# Designing a nanobody against a Leptospira PilZ domain-containing protein

The target is a PilZ domain-containing protein from Leptospira: MSGSPDKQPRSHRYHPGVYADYIIQIEFGLITLHAKIGNISETGICLILNGEDLNMTESVYGSVIEKKSGKRIEFEGDIIWVGEETIDDKIRFVYGLKFREPLILTESLVLINLSLQDP

The starting nanobody, numbered sequentially along its chain: QVQLVESGGGLVQAGDSLTLSCAASGRTSSLIAMGWFRQHPGKEREFVASILKTNGRTYYADSVKGRFTISRDDVKNMVYLQMNSLKPEDTAVYYCAAMKRWYVDITQDDVDYWGQGTQVTVSS

The two are predicted to dock like this:
């Protein structure tokens, strides 16, 4: 029985190397964590963690930080899914987060995203 | 790639307890969560409970919170649903479900693998 649409291969959704100039700092309950970007849009982000556990029922506050400039975009969002993905030969937990308010992405993030869309 | 086999269903009286079991086999390493859905006559399968493989967190439908408990045995590759204080409204076919991705507002369309179902009937 196929109860859901087949999911596309997860590796097509996660591009941590192209976002290497960015880090994510998140506060979740009493925990402050760092994560990498799997993908990002104005409405949401896929967070790649090193095995940290996030409570799916709590709001997440955080920042998208460009390392070189120190520019940061603050966000609030809700975790809407959790999964597992092999990235660089390591199993990583990945979390889908929907922003409560759309973000205005930096120019470099916009350019990165355009490069991923265009062959 | 994953097979799920439920057991433990049956006919019980209101107020009784019942434990459902689900044995998982095959390529289970790709699963992030296992759980249970149930189907009342003429309705879609609705979420009951889930347990995440990675951290053991559990999630319950509001209608069963405090009465049902999901647990797992990693050695045996088993998931259990302990159902206490059963009500006639709990009468349904219960399906073991396995997911590669677990969603907060999960529906039957988000499930990757299903068992065949086991009937639970709670008489007044």
């Amino acid at each position: 029985m196929s109860g859901s649409p087949d999911k596309q291969p997860r590796s097509h959704r996660y591009h941590p190397g192209v976002y290497a100039d960015y880090i994510i700092q998140i506060e979740f309950g009493l925990i402050t964590l760092h994560a990498k970007i799997g993908n990002i849009s104005e409405t949401g982000i896929c967070l790649i963690l090193n095995g940290e556990d996030l409570n799916m029922t709590e709001s997440v506050y955080g920042s998208v930080i460009e390392k070189k400039s120190g520019k940061r975009i603050e966000f609030e969002g809700d975790i809407i899914w959790v999964g597992e993905e092999t990235i660089d030969d390591k199993i990583r937990f990945v979390y889908g987060l929907k922003f409560r308010e759309p973000l205005i992405l930096t120019e470099s993030l916009v350019l990165i995203n355009l490069s991923l869309q265009d062959p | 790639q994953v097979q799920l086999v439920e057991s433990g269903g049956g006919l019980v009286q209101a107020g009784d307890s019942l434990t459902l079991s689900c044995a998982a086999s095959g390529r289970t390493s790709s699963l992030i969560a296992m759980g249970w859905f149930r189907q009342h006559p003429g309705k879609e399968r609705e979420f009951v409970a889930s347990i995440l493989k990675t951290n053991g967190r559990t999630y319950y439908a509001d209608s069963v919170k405090g009465r049902f408990t999901i647990s797992r045995d990693d050695v045996k590759n088993m998931v259990y649903l302990q159902m206490n204080s059963l009500k006639p409204e709990d009468t349904a076919v219960y399906y073991c479900a396995a997911m590669k991705r677990w969603y907060v507002d999960i529906t039957q369309d988000d499930v990757d693998y299903w068992g065949q179902g086991t009937q639970v009937t709670v008489s007044s």

All structures and outcomes described here come from computer predictions, and none has been measured experimentally.

## I32F + N55W

What happens when aromatic rings enter both CDR1 and CDR2? The pair is predicted to be beneficial and becomes the current lead.

Phe32 keeps isoleucine's contacts with the target's Val82 and Gly83 and also reaches Glu84 and Phe93. Trp55 gives up asparagine's hydrogen bond to the target's Asp53 but still lies against it, bonds to the Gly51 backbone, and touches Val82 and Phe93. Both rings probably help cover this largely nonpolar patch, though their contributions cannot be separated here.

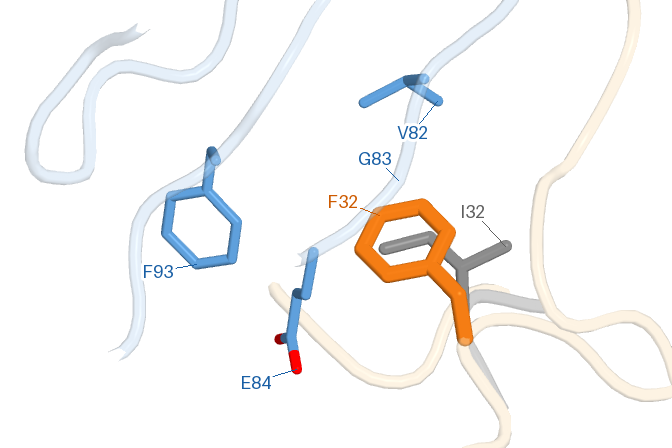
I32F beside the target's Val82, Gly83, Glu84 and Phe93, with the old side chain gray, the new one orange and target residues blue. These views use one predicted model apiece and draw its polar contacts as dashes; the text follows the consensus of the predictions, so the two can differ.

## T54K

Would a positive charge help at position 54 in CDR2? The change is predicted to be neutral and is set aside.

Thr54 hydrogen-bonds to the target's Glu84 and rests against Phe93. Lysine keeps only the Phe93 contact and forms no salt bridge, so the hydrogen bond appears dispensable.

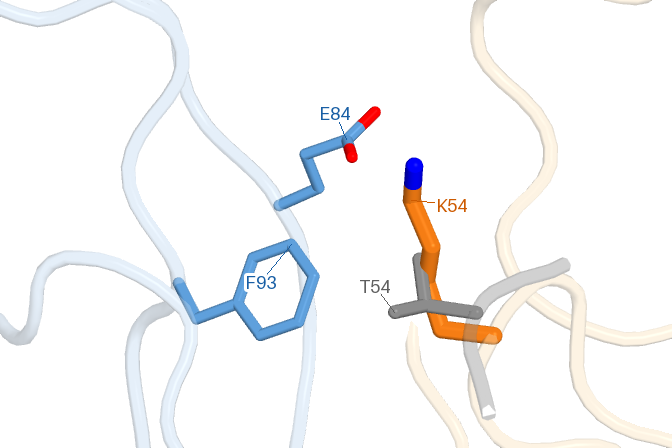
T54K with the target's Glu84 and Phe93.

## R101I + Y103W

Does a more hydrophobic CDR3 do better? This mutant is predicted to be deleterious, and the lead stays.

Ile101 still touches the target's Trp81 but loses arginine's hydrogen bond to Tyr14. Trp103 keeps tyrosine's contacts with the target's Lys7 and Trp81 and adds Gln8, Pro9 and Ile80. The lost polar bond may outweigh that wider footprint, but either change could be responsible.

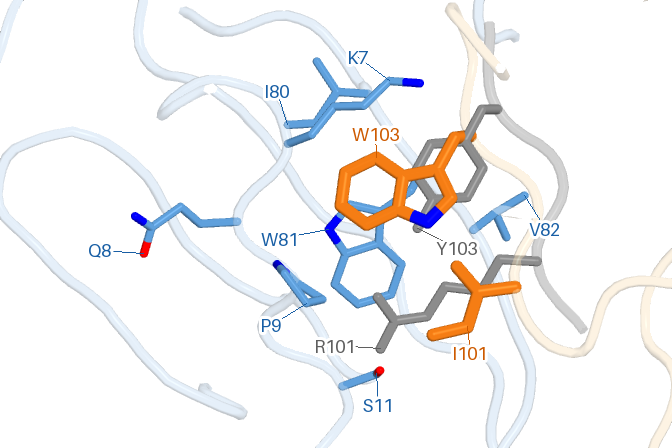
Y103W and R101I near the target's Lys7, Gln8, Pro9, Ile80 and Trp81.

## F32L + W55G + D112E

Suppose both new rings go, while an acid in CDR3 grows longer? The prediction is strongly deleterious, with no reliable binding arrangement.

Asp112 has no stable target contact to lose. Phe32 and Trp55, however, both cover the target's Val82 and Phe93. Leucine offers less surface and glycine has no side chain, so uncovering that patch is the likeliest cause.

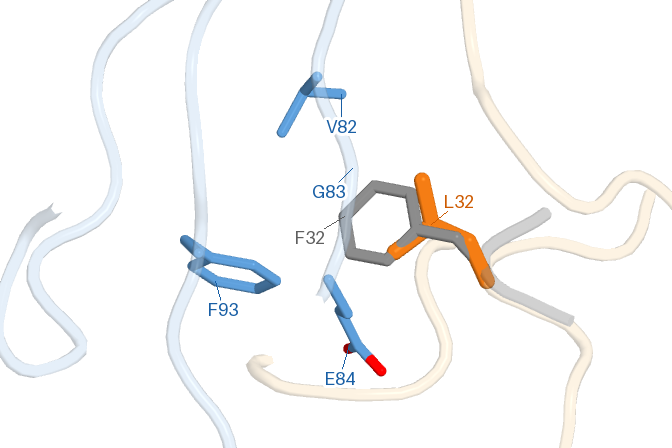
F32L with the target's Val82, Gly83, Glu84 and Phe93.

## W102L + D112I

How do two aliphatic side chains fare in CDR3? Together they are predicted to be deleterious.

Leu102 preserves the backbone hydrogen bond to the target's Val82 but loses tryptophan's packing against Met56 and Val82. Neither residue at 112 holds a target contact. Elsewhere, the binder's Lys53 loses its salt bridge to the target's Glu84, and the binder's Trp55 leaves Val82. The large ring at 102 may therefore support the surrounding interface.

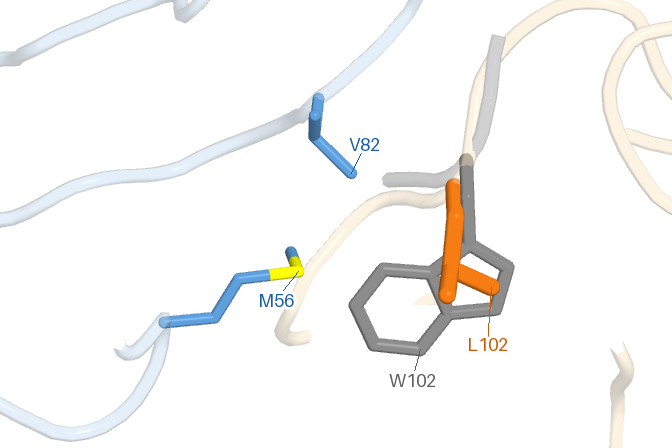
W102L with the target's Met56 and Val82.

## R57H + W102I + V104W

What if tryptophan moves two places along CDR3 and histidine enters CDR2? The result is predicted to be highly deleterious, and the complex cannot be modelled with confidence.

In the current lead, Arg57 forms a salt bridge with the target's Asp53. Trp102 and Val104 pair backbone to backbone with the target strand at Val82 and Ile80, and both touch Met56. Rearranging their bulk may spoil that pairing, although the arginine's loss clouds the interpretation.

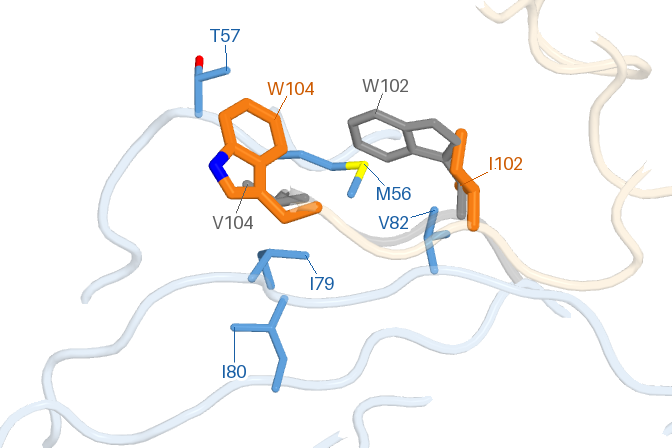
V104W and W102I near the target's Met56, Ile79, Ile80 and Val82.

## F32Y + L52I + R101N

Can the binder absorb a modest change in each CDR? This combination is predicted to be strongly deleterious, leaving its placement uncertain.

Tyr32 adds a hydroxyl to a ring that sits against the target's Val82 and Phe93, and burying it could be costly. Asn101 may be too short to reproduce arginine's contacts with the target's Tyr14 and Trp81. The binder's Leu52 only grazes Val82. No single culprit can be identified.

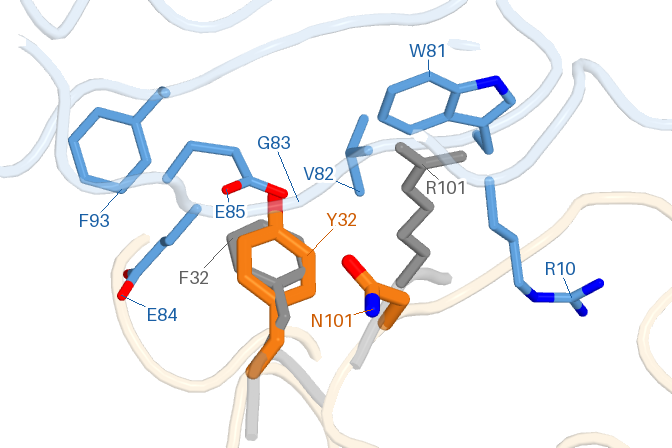
F32Y and R101N near the target's Trp81, Val82, Glu84 and Phe93.

## K53N + R57E + R101L

What follows from removing three positive charges? A severely deleterious effect is predicted, with no dependable model of the complex.

The binder's Lys53 and Arg57 form salt bridges with the target's Glu84 and Asp53, respectively, and Glu57 would put an acid near an acid. Leu101 cannot supply arginine's hydrogen bond to the target's Tyr14. The combined loss of polar partners is a plausible explanation.

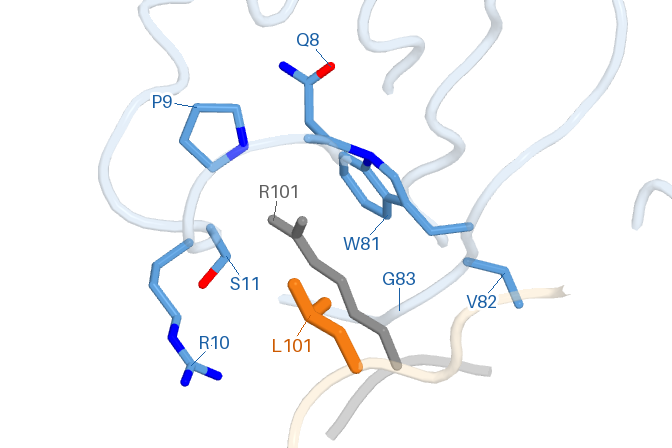
R101L near the target's Arg10, Trp81 and Val82.

## V104K

Can lysine replace valine on the CDR3 segment that runs along the target strand? It is predicted to be beneficial, and this mutant becomes the current lead.

Lys104 keeps the backbone hydrogen bond and packing with the target's Ile80 while giving up Met56. Nearby, the binder's Arg101 gains contact with Val82, Trp102 with Trp81, and Asp105 bonds to Lys7 through the backbone. The lysine forms no salt bridge, so the gain may come from better seating of the loop.

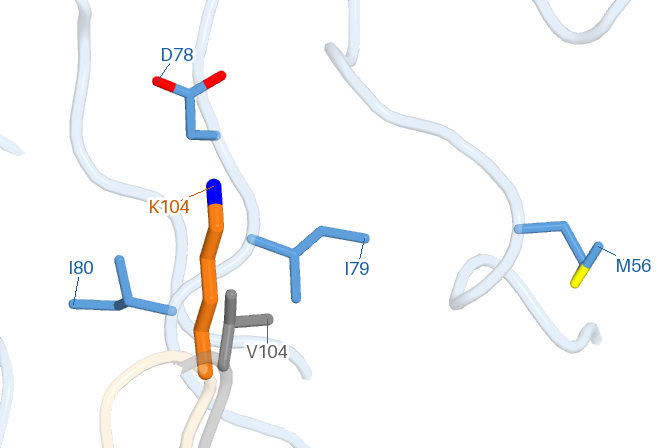
V104K with the target's Met56, Asp78, Ile79 and Ile80.

## W55F

Is a smaller aromatic ring enough at position 55? Phenylalanine is predicted to be deleterious.

It touches the target's Asp53 and Phe93, just as tryptophan does. The losses lie elsewhere: the binder's Thr54 no longer bonds to Glu84, Trp102 leaves Trp81, and Tyr103 leaves Lys7. The larger ring seems to help position the whole binder.

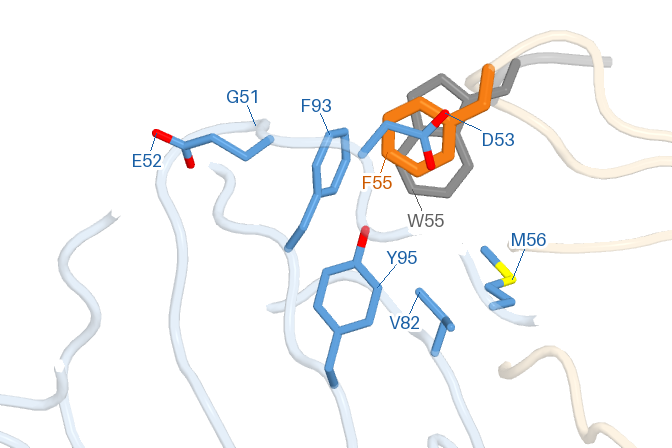
W55F near the target's Asp53, Met56, Val82, Phe93 and Tyr95.

## D109S

Does the charge at CDR3 position 109 matter? The prediction is neutral, so aspartate remains.

Asp109 only brushes the target's Arg10, and serine makes no lasting contact. In this lead, the position appears to contribute little.

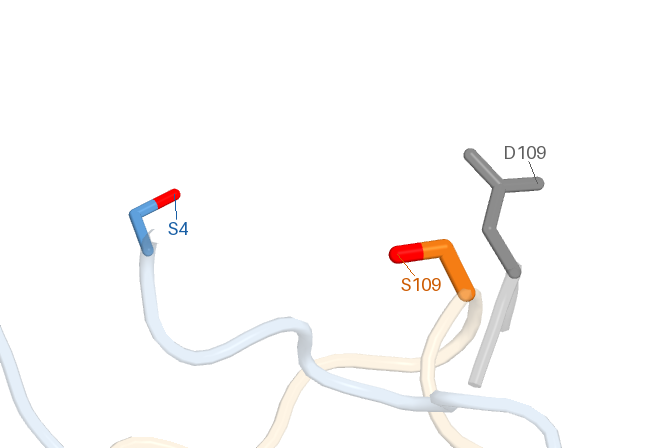
D109S with the target's Ser4.

## W55R

How does arginine fare at position 55? This change is predicted to be deleterious.

Arg55 touches the target's Asp53 without forming a salt bridge and loses tryptophan's contact with Phe93. The binder shifts, its Arg101 parting from Tyr14 and Val82 and its Trp102 from Trp81. An opposite charge apparently cannot replace a broad ring here.

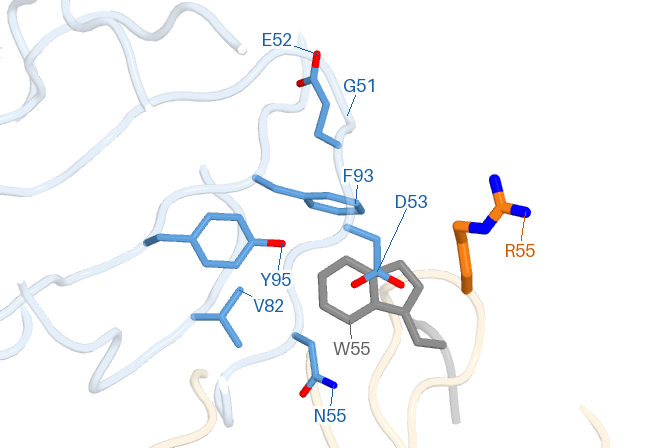
W55R near the target's Asp53, Val82, Phe93 and Tyr95.

## F32V + W55N

What about valine at 32, with the original asparagine back at 55? The mutant is predicted to be markedly deleterious.

Val32 keeps the target's Val82 and Gly83 but no longer reaches Glu84. Asn55 loses Phe93 and merely skims Asp53, Leu54 and Met56. As the binder shifts, its Tyr103 gains a hydrogen bond to His12, but Thr54 loses its bond to Glu84, Arg57 its bridge to Asp53, and Arg101 its contact with Val82. The two rings probably act as anchors.

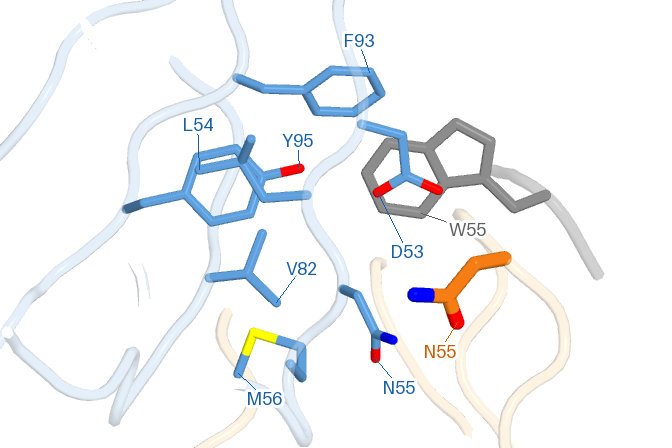
W55N near the target's Asp53, Leu54, Met56 and Phe93.

## F32A

What does trimming only position 32 do? Alanine is predicted to be strongly deleterious, and no convincing complex emerges.

A methyl group is unlikely to span the target's Val82, Gly83 and Glu84 as phenylalanine does. Because this change stands alone, it is the clearest evidence that the ring matters.

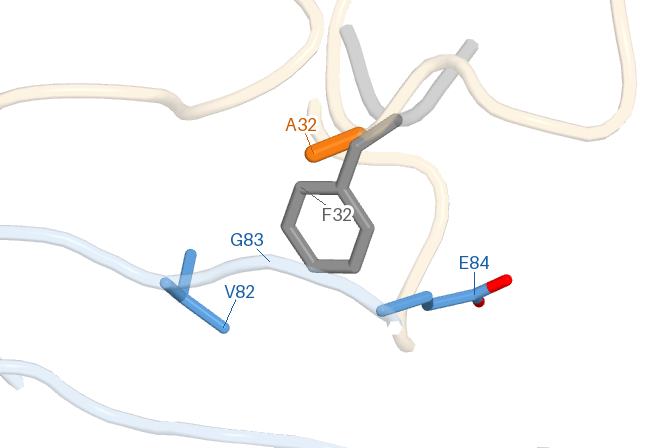
F32A with the target's Val82, Gly83 and Glu84.

## R57S + R101Y + D112Y

What comes of replacing three charged residues with a serine and two tyrosines? The trio is predicted to be beneficial and becomes the current lead.

Ser57 gives up arginine's salt bridge to the target's Asp53 and its contact with Met56. Tyr101 trades the hydrogen bond to Tyr14 for one to Glu85, keeps Trp81 and Val82, and adds His12 and Gly83. Tyr112, unlike the aspartate, reaches the target, resting on Pro9 and bonding to the Arg10 backbone.

The binder shifts: its Trp55 meets Tyr95, its Tyr103 engages Arg10 and His12, and its Tyr103, Asp105 and Asp110 release Lys7. The tyrosines' mix of packing and hydrogen bonding plausibly drives the gain, though no change is tested alone.

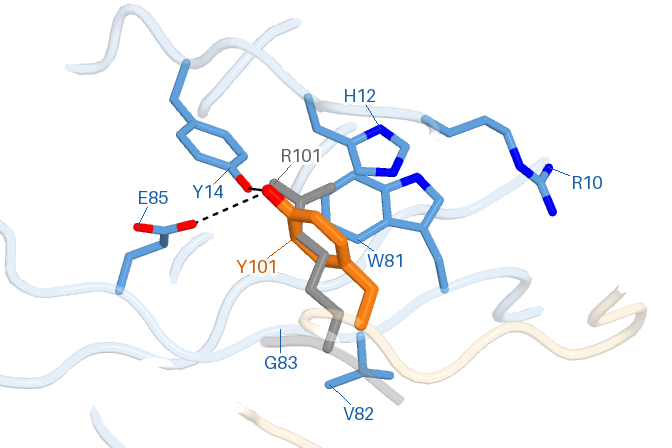
R101Y with the target's His12, Tyr14, Trp81, Val82, Gly83 and Glu85.

## Y101F + K104L + D110E

How does CDR3 respond to two less polar residues and a longer acid? The outcome is predicted to be highly deleterious, with no trustworthy placement, so the lead stays.

Phe101 lacks the hydroxyl that bonds to the target's Glu85. Leu104 replaces the lysine lying against Ile80, and Glu110 may misalign aspartate's salt bridge with Arg10. Any of these could contribute.

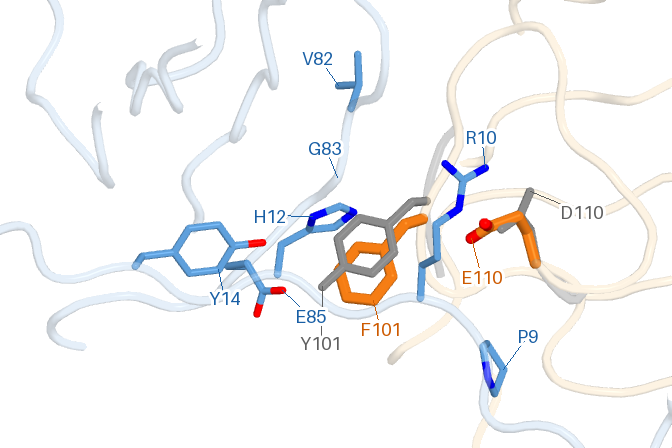
Y101F and D110E, overlaid on the lead's pose, near the target's Arg10, His12 and Glu85.

## What this target wants from a binder

The best design carries I32F + N55W + R57S + R101Y + V104K + D112Y. It is predicted to be far better than the start, with a confidently modelled interface: QVQLVESGGGLVQAGDSLTLSCAASGRTSSLFAMGWFRQHPGKEREFVASILKTWGSTYYADSVKGRFTISRDDVKNMVYLQMNSLKPEDTAVYYCAAMKYWYKDITQDDVYYWGQGTQVTVSS

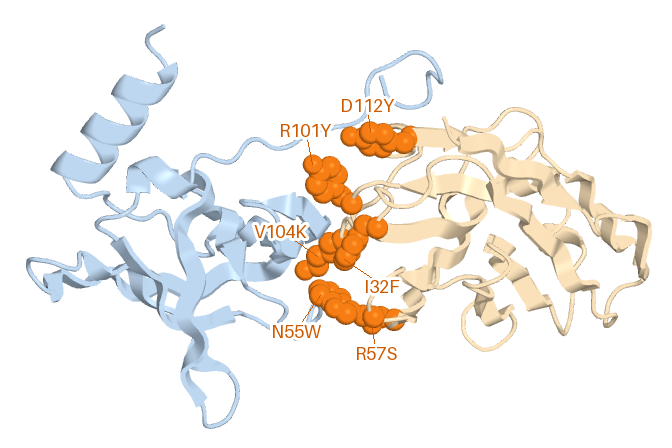
The final complex, with the target pale blue, the binder pale orange and side chains that differ from the start as orange spheres.

The predictions favor large aromatics over the target's Val82 and Phe93, with phenylalanine at binder position 32 and tryptophan at 55. These have the firmest support, since single replacements at either position do worse.

In CDR3, they favor backbone pairing with the target's Ile80 and Val82, with Trp102 covering Met56 and Trp81, and lysine preferred to valine at 104. Tyrosines at 101, 103 and 112 combine packing with hydrogen bonds to the target's Glu85, His12 and Arg10, although their individual value is untested. Salt bridges complete the modelled interface, joining the binder's Lys100, Asp109 and Asp110 to the target's Glu85, Lys7 and Arg10, respectively.

Binder positions 54 and 109 each tolerate the one change tried in earlier leads, and the salt bridge from 57 appears expendable alongside the new tyrosines. The predictions argue against shrinking 32 or 55, or putting arginine at 55. More tentatively, because these changes come only in combinations, they disfavor aliphatic residues at 102 and side chains at 101 that can neither donate a hydrogen bond nor match tyrosine's reach.